Side chain by side chain: a minibinder for a DUF2019 protein

A leucine juts from a helix of the target, a DUF2019 domain-containing protein from Alphaproteobacteria, and side chains from an 81-residue helical minibinder gather around it. Nearby lie charged helical surfaces and loops dotted with aromatic rings.

Target sequence: MTRTISDKPTGALVAALVEYEEQRRLAIRREDTPAANRLYDKTVPILKELVLREPEGRDALEALLQHSSAFVRLSAAAKVLGWAPNKAIPVLGRLYTEDLKPAYSLAESGDVRLTAKELLYRHFGIRSFNPNHLIEPLKAYGIDWPYRPHFDR

Starting binder: YRYSSRRMVFELAETLTSPHYPPEDFTPDQREFVEATWKYQALARKKNEAEDVDPEELDALWKEFAKKGRAVSKEGIAANQ

A model of the two together, with the target as the first chain:
């Protein structure tokens, strides 16, 4: 029996999102770009549908901010930023600043960190490539980011 | 965001230039890549600030950055196995 995404219960959409993000993580770890992008494309309509479901879908995305997978937390925070930045920004800040070793490879860590940085830059209106510009905004959320002098050269 | 080989090189640069990767722990490939990253970023920053930049020099630094990033990626895949 075939169902559209709009016909599926919220719990099923959450379970599918989590599974697709895990499969995408493994594709990134092995540098399988076509698979990673196919899996990304499967997450997009699920996230869109969850955003549209008020309050149930949005509550589910907010609950995912505490998920054990950095990839799930990132995808959830990217959407929650649209209605609850005070909940999303601390998650994005920790994803950007935390040491992700050894659970995540260099490739996985890079995907998470660069995406979190880009979301934070967009939210704070930062137009520089210089990550030192995140120090003060993140401090307001209790996140310390050390000064890196080579980015000011 | 969609994954690509170009984005992967920037992802590796973001990770290796973070405080969690001290230079004394770099492999030779990682050290060469980070040095190429700094040279490319310094010249790219000048272009972004509307300074007069030799486009052939910028292109050469980009190519070296991308080449070194691919070497680090191959090293990382082997280490994960």
């Amino acid at each position: 029996m075939t169902r559209t995404i709009s016909d599926k219960p919220t719990g099923a959409l959450v379970a599918a999102l989590v599974e697709y993000e895990e499969q995408r993580r493994l594709a990134i770890r092995r540098e399988d770009t076509p698979a990673a992008n196919r899996l990304y494309d499967k997450t997009v309509p699920i996230l869109k549908e969850l955003v549209l479901r008020e309050p149930e879908g949005r509550d589910a995305l907010e609950a995912l901010l505490q998920h054990s997978s950095a990839f799930v937390r990132l995808s959830a925070a990217a959407k929650v930023l649209g209605w609850a930045p005070n909940k999303a920004i601390p998650v994005l800040g920790r994803l950007y600043t935390e040491d992700l070793k050894p659970a995540y490879s260099l490739a996985e860590s890079g995907d998470v960190r660069l995406t979190a940085k880009e979301l934070l830059y967009r939210h704070f209106g930062i137009r520089s490539f210089n990550p030192n510009h995140l120090i003060e905004p993140l401090k307001a959320y209790g996140i310390d980011w050390p000064y890196r002098p080579h980015f000011d050269r | 965001y969609r994954y690509s080989s170009r984005r992967m090189v920037f992802e590796l640069a973001e990770t290796l230039t973070s405080p969690h990767y001290p230079p004394e722990d770099f492999t030779p490939d990682q050290r060469e890549f980070v040095e190429a990253t700094w040279k490319y970023q310094a010249l790219a920053r000048k272009k972004n600030e509307a300074e007069d930049v030799d486009p052939e020099e910028l292109d050469a630094l980009w190519k070296e950055f991308a080449k070194k990033g691919r070497a680090v990626s191959k090293e990382g895949i082997a280490a994960n196995q």

That leucine is the target's L106. Each candidate below makes one change to the running best, which at first is the starting binder. All structures and outcomes here come from computational prediction of the interface, not from measurement.

Q: The binder's E14, on helix 1, forms a salt bridge with target K117, hydrogen-bonds to Y96 and lies against R113 and L114. What does E14->Y do?

A: Predicted affinity decreases. The tyrosine hydrogen-bonds to target K117 and the backbone of F129, but these bonds apparently do not repay the loss of the charge pair and the link to Y96.

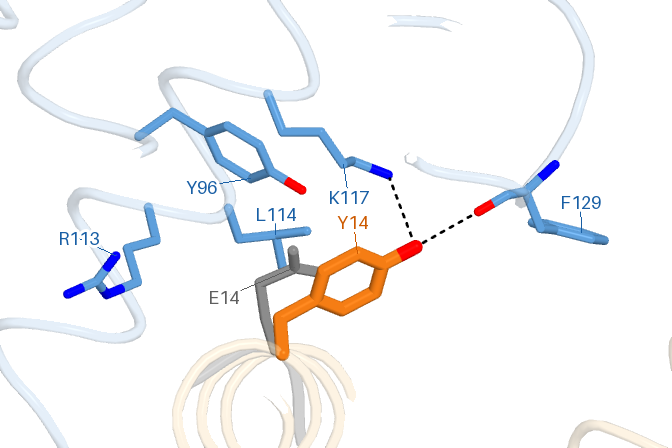
E14->Y beside target Y96, R113, K117 and F129, with the old side chain gray, the new one orange and target residues blue. Each close-up shows one of several predicted models, with close polar atoms joined by dashes; the text counts only contacts that most of the models share.

Q: What about E14->T, which puts a small polar residue in place of the glutamate spanning target Y96 and K117?

A: The modelled interface deteriorates. Threonine touches only target R113 and is probably too short to reach either of the glutamate's polar partners.

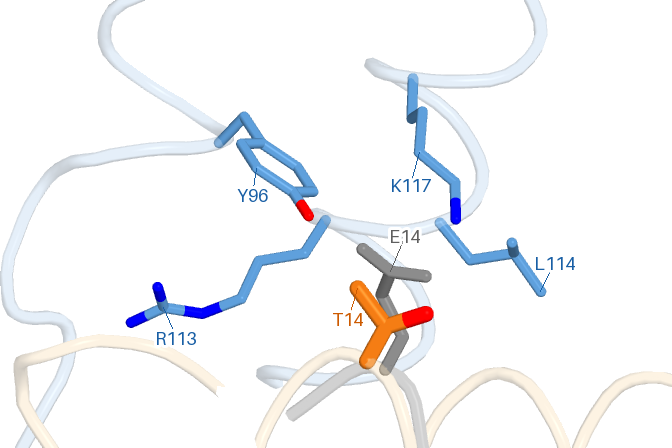
E14->T with target Y96, R113, L114 and K117.

Q: The binder's L12, also on helix 1, rests against target L106. How does its isomer fare in L12->I?

A: Predicted affinity is about the same, so L12 stays. Isoleucine makes no consistent contact with the target, which suggests that this particular touch on L106 contributes little.

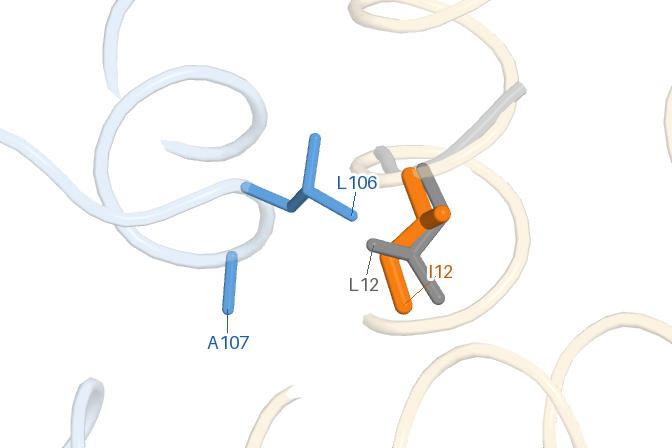
L12->I with target L106 and A107.

Q: S4, in the binder's opening loop, only grazes target T33. What comes of S4->N?

A: The modelled interface holds level, and S4 remains. Asparagine brushes T33 just as lightly, and its amide seems to find no partner.

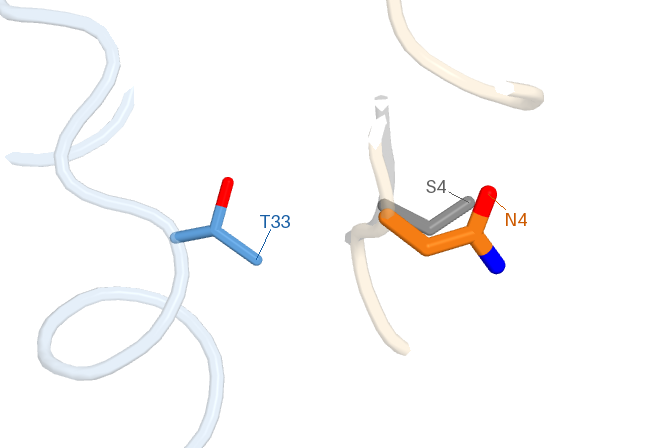
S4->N with target T33.

Q: The binder's Y21, in the loop after helix 1, leans on target K101 and L106. What happens with Y21->D?

A: Predicted affinity decreases sharply. The binder cannot be placed reliably on the target, so its new contacts are unknown. A short, charged side chain is plausibly a poor substitute for a ring covering leucine and the hydrocarbon stem of lysine.

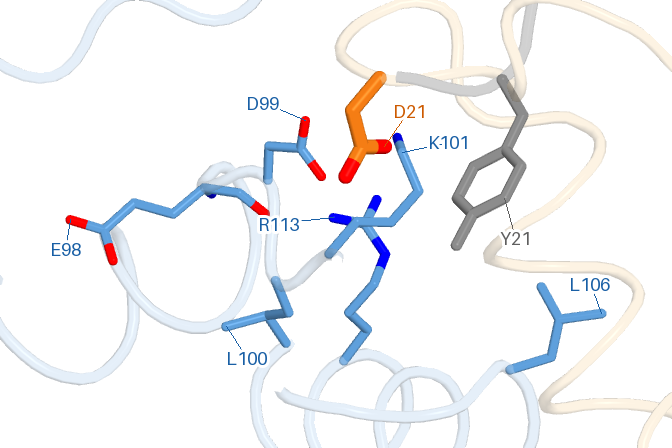
Y21->D, with the variant laid onto the earlier design's pose near target D99, K101, L106 and R113.

Q: In the same binder loop, S18 skims target R113 and R148. What is the effect of S18->Y?

A: This change is predicted to diminish binding. The ring lies against target Y96, T97, R113 and P146, and its hydroxyl group offers hydrogen bonding, with the residue linking to the T97 backbone. However, binder P19 loses target W145, while binder H20 loses its packing on T97 and its bond to the E98 backbone. The tyrosine may gain its contacts by displacing its neighbours.

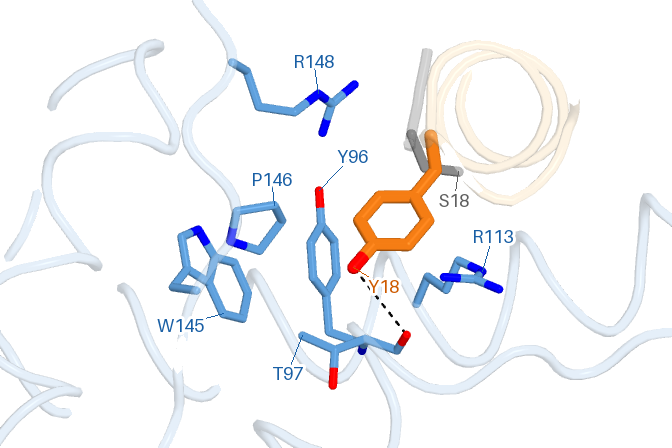
S18->Y with target Y96, T97, R113, W145, P146 and R148.

Q: On the binder's helix 2, Q41 makes glancing contact with target F151. How does Q41->Y fare?

A: The modelled interface improves, and this candidate becomes the running best. Tyrosine settles against target F129 and F151, whose nonpolar rings probably suit an aromatic partner better than a flexible amide.

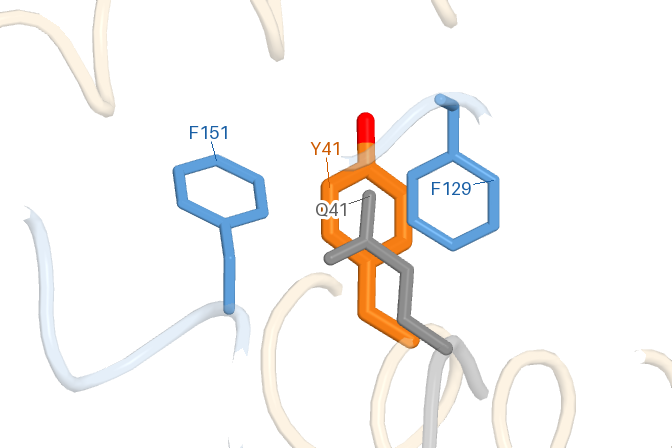
Q41->Y with target F129 and F151.

Q: With Y41 in place, the binder's Y21 still rests on target K101 and L106. What does Y21->D do in this setting?

A: Again the modelled interface deteriorates badly, though this time the contacts can be read. The aspartate forms a salt bridge with target R113 but sits near the like charge of D99. It also leaves target L106, as does binder L12. Repulsion and lost nonpolar contact likely outweigh the new bridge.

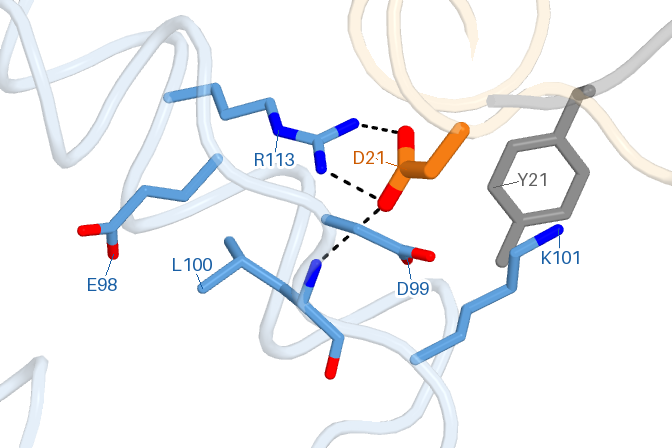
Y21->D, with the old binder laid onto the new pose near target D99, K101 and R113.

Q: The binder's E14 still pairs with target K117 and hydrogen-bonds to Y96. What follows when E14->K reverses its charge?

A: Predicted affinity decreases steeply. No trustworthy arrangement of the complex emerges, but a reasonable inference is that lysine both removes the salt bridge and brings positive charge toward target R113 and K117.

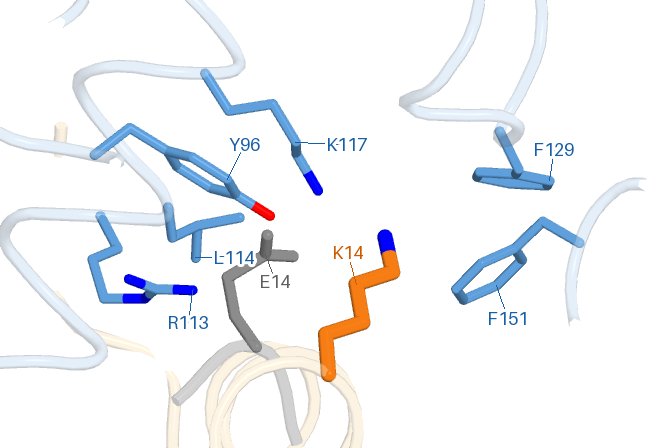
E14->K with target Y96, R113, L114 and K117.

Q: G76, on the binder's helix 3, has no lasting contact with the target. What does G76->D do?

A: It is predicted to boost binding greatly, and D76 joins Y41 in the running best. The aspartate sits against target L106 and hydrogen-bonds to the backbone of L106 and A107. These residues begin a helix, where free backbone NH groups welcome a negative charge, so it probably acts as a helix cap. Elsewhere, binder T15 gains a bond to the target's L106 backbone, and binder L12 and N80 reach target A107 and R29, respectively.

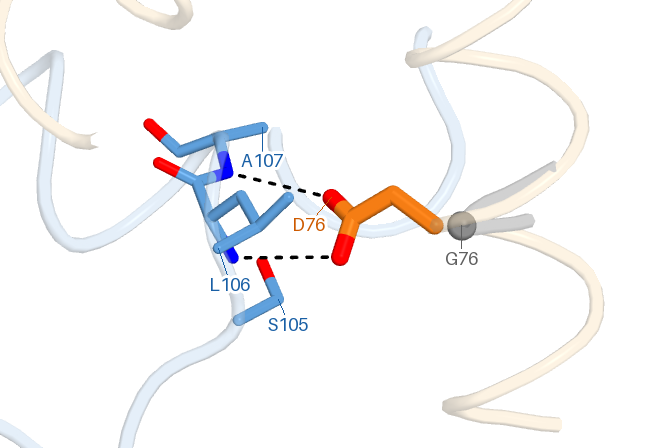
G76->D with target S105, L106 and A107.

Q: The binder's E14 now lies along target R113 and L114, still bonded to Y96 and K117. How does the similarly sized side chain of E14->M compare?

A: The modelled interface deteriorates. Methionine touches all the same target residues but makes neither the hydrogen bond nor the salt bridge. Together with the other changes here, this suggests that the site needs the carboxylate as well as the reach.

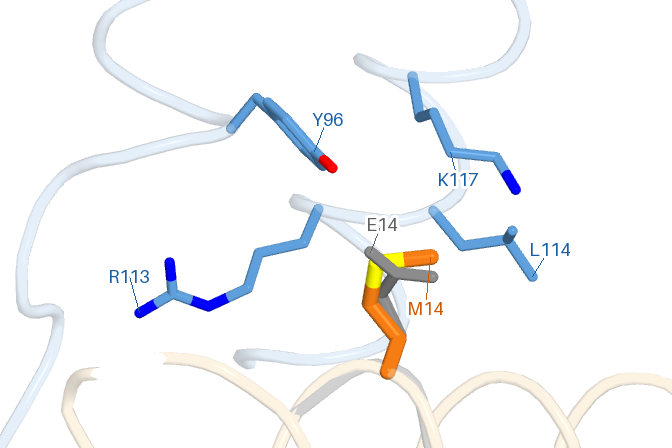
E14->M with target Y96, R113, L114 and K117.

Q: R45, on the binder's helix 2, hydrogen-bonds to the backbone of target R153. What happens with R45->K?

A: Predicted affinity hardly moves, and R45 is kept. Lysine makes the same bond, so either long, positive donor appears to serve.

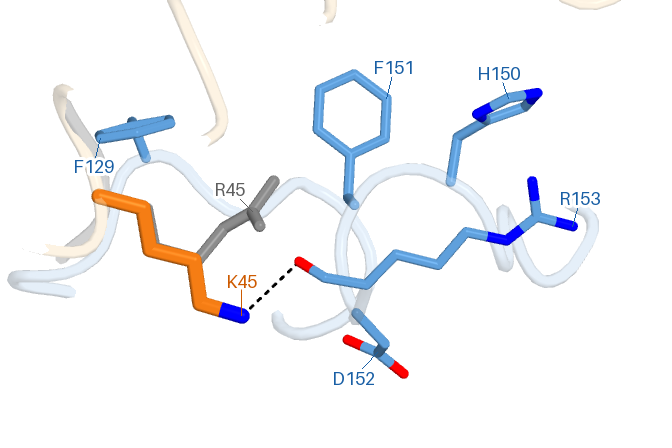
R45->K with target H150, F151, D152 and R153.

Q: R2, in the binder's opening loop, touches target N37 and Y40 and forms a salt bridge with D41. What is the result of R2->V?

A: Predicted binding is essentially unchanged, so the running best keeps R2. Valine loses the bridge and only brushes target N37. Meanwhile, binder Y1 trades target E118 and R122 for R24, Y40 and D111. That shift may compensate, or the bridge may be worth little to begin with.

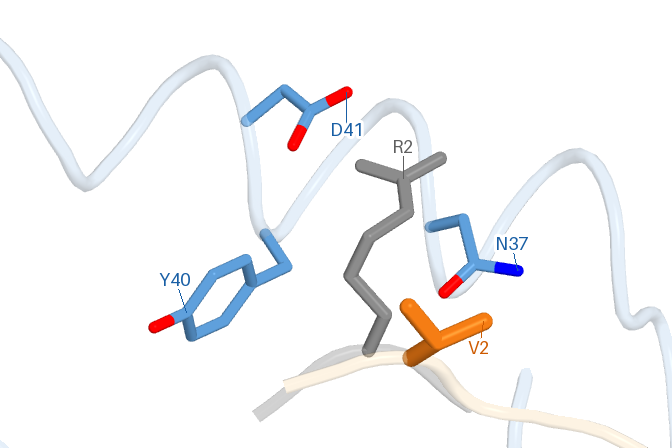
R2->V with target N37, Y40 and D41.

Q: The binder's D76 hydrogen-bonds to the backbone of target L106 and A107 and touches the leucine. How does a ring fare there, with D76->F?

A: The change is predicted to diminish binding severely. Phenylalanine contacts target S105 and L106, but its ring cannot make the backbone bonds, and binder L12 loses target A107. This supports the idea that aspartate helps through polar bonding more than by filling space.

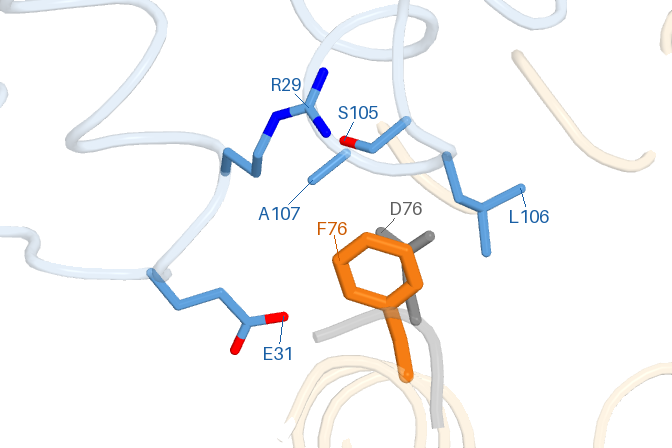
D76->F with target S105, L106 and A107.

Q: The binder's Q30, on helix 2, only just reaches target L106. What comes of Q30->Y?

A: Predicted affinity decreases by a wide margin, and the binder's placement is too uncertain to interpret. The ring might crowd the residues around target L106, but the contacts do not explain the result.

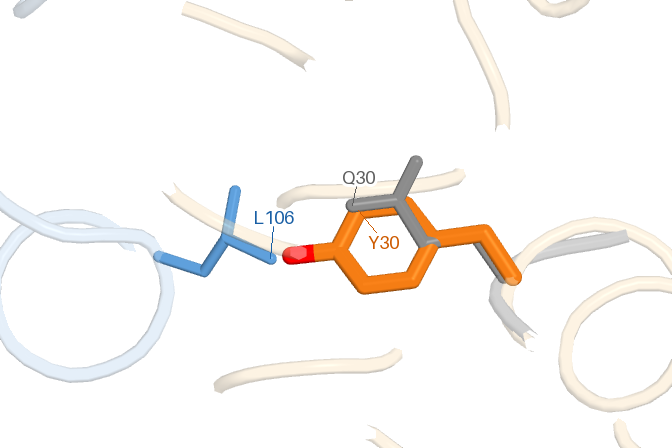
Q30->Y, with the variant laid onto the earlier design's pose beside target L106.

Q: T15, on the binder's helix 1, sits against target L106 and hydrogen-bonds to the backbone of L106 and G110. What does T15->F do?

A: The modelled interface deteriorates greatly, so T15 stays. Phenylalanine touches target K101, L106 and S109, but the backbone bonds vanish, and binder L12 and E14 lose contact with target A107 and L114, respectively. The ring is probably too bulky for such a close approach.

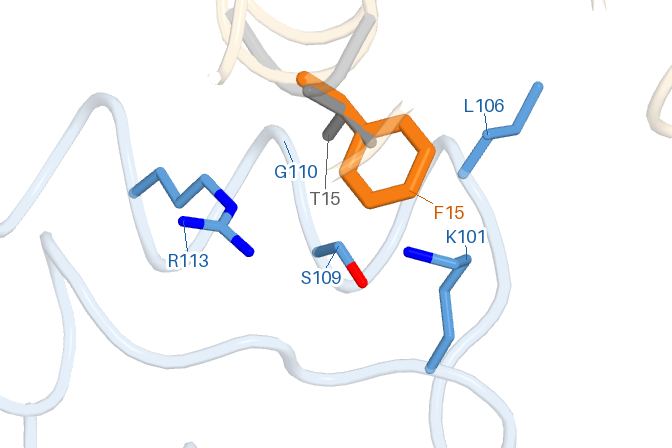
T15->F with target K101, L106, S109 and G110.

The best design overall carries Q41->Y/G76->D. Its predicted affinity is far higher than that of the starting binder, and its interface is modelled with confidence.

Final binder: YRYSSRRMVFELAETLTSPHYPPEDFTPDQREFVEATWKYYALARKKNEAEDVDPEELDALWKEFAKKGRAVSKEDIAANQ

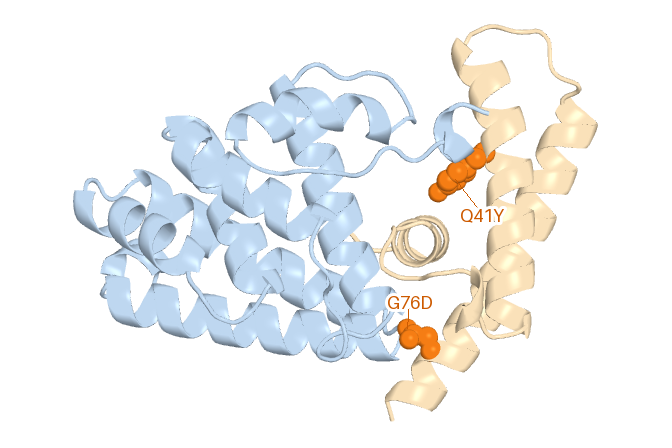
The final complex, with the target pale blue, the binder pale orange and the side chains of Q41->Y/G76->D as orange spheres.

The predictions favor a binder that meets the start of the target's L106 helix with small, hydrogen-bonding side chains: aspartate at binder position 76 and threonine at 15. They also favor glutamate at 14, reaching target Y96 and K117, and tyrosine at both 21, over target K101 and L106, and 41, against target F151. Binder positions 2, 4, 12 and 45 each tolerate the change tried there.

The changes to avoid, by these predictions, are those that remove or reverse the charge at binder position 14, put aspartate at 21 near target D99, or bring bulky rings to 15, 18, 30 or 76. An added ring is favored where it meets the target's phenylalanines, while the exposed backbone around L106 calls for compact polar partners.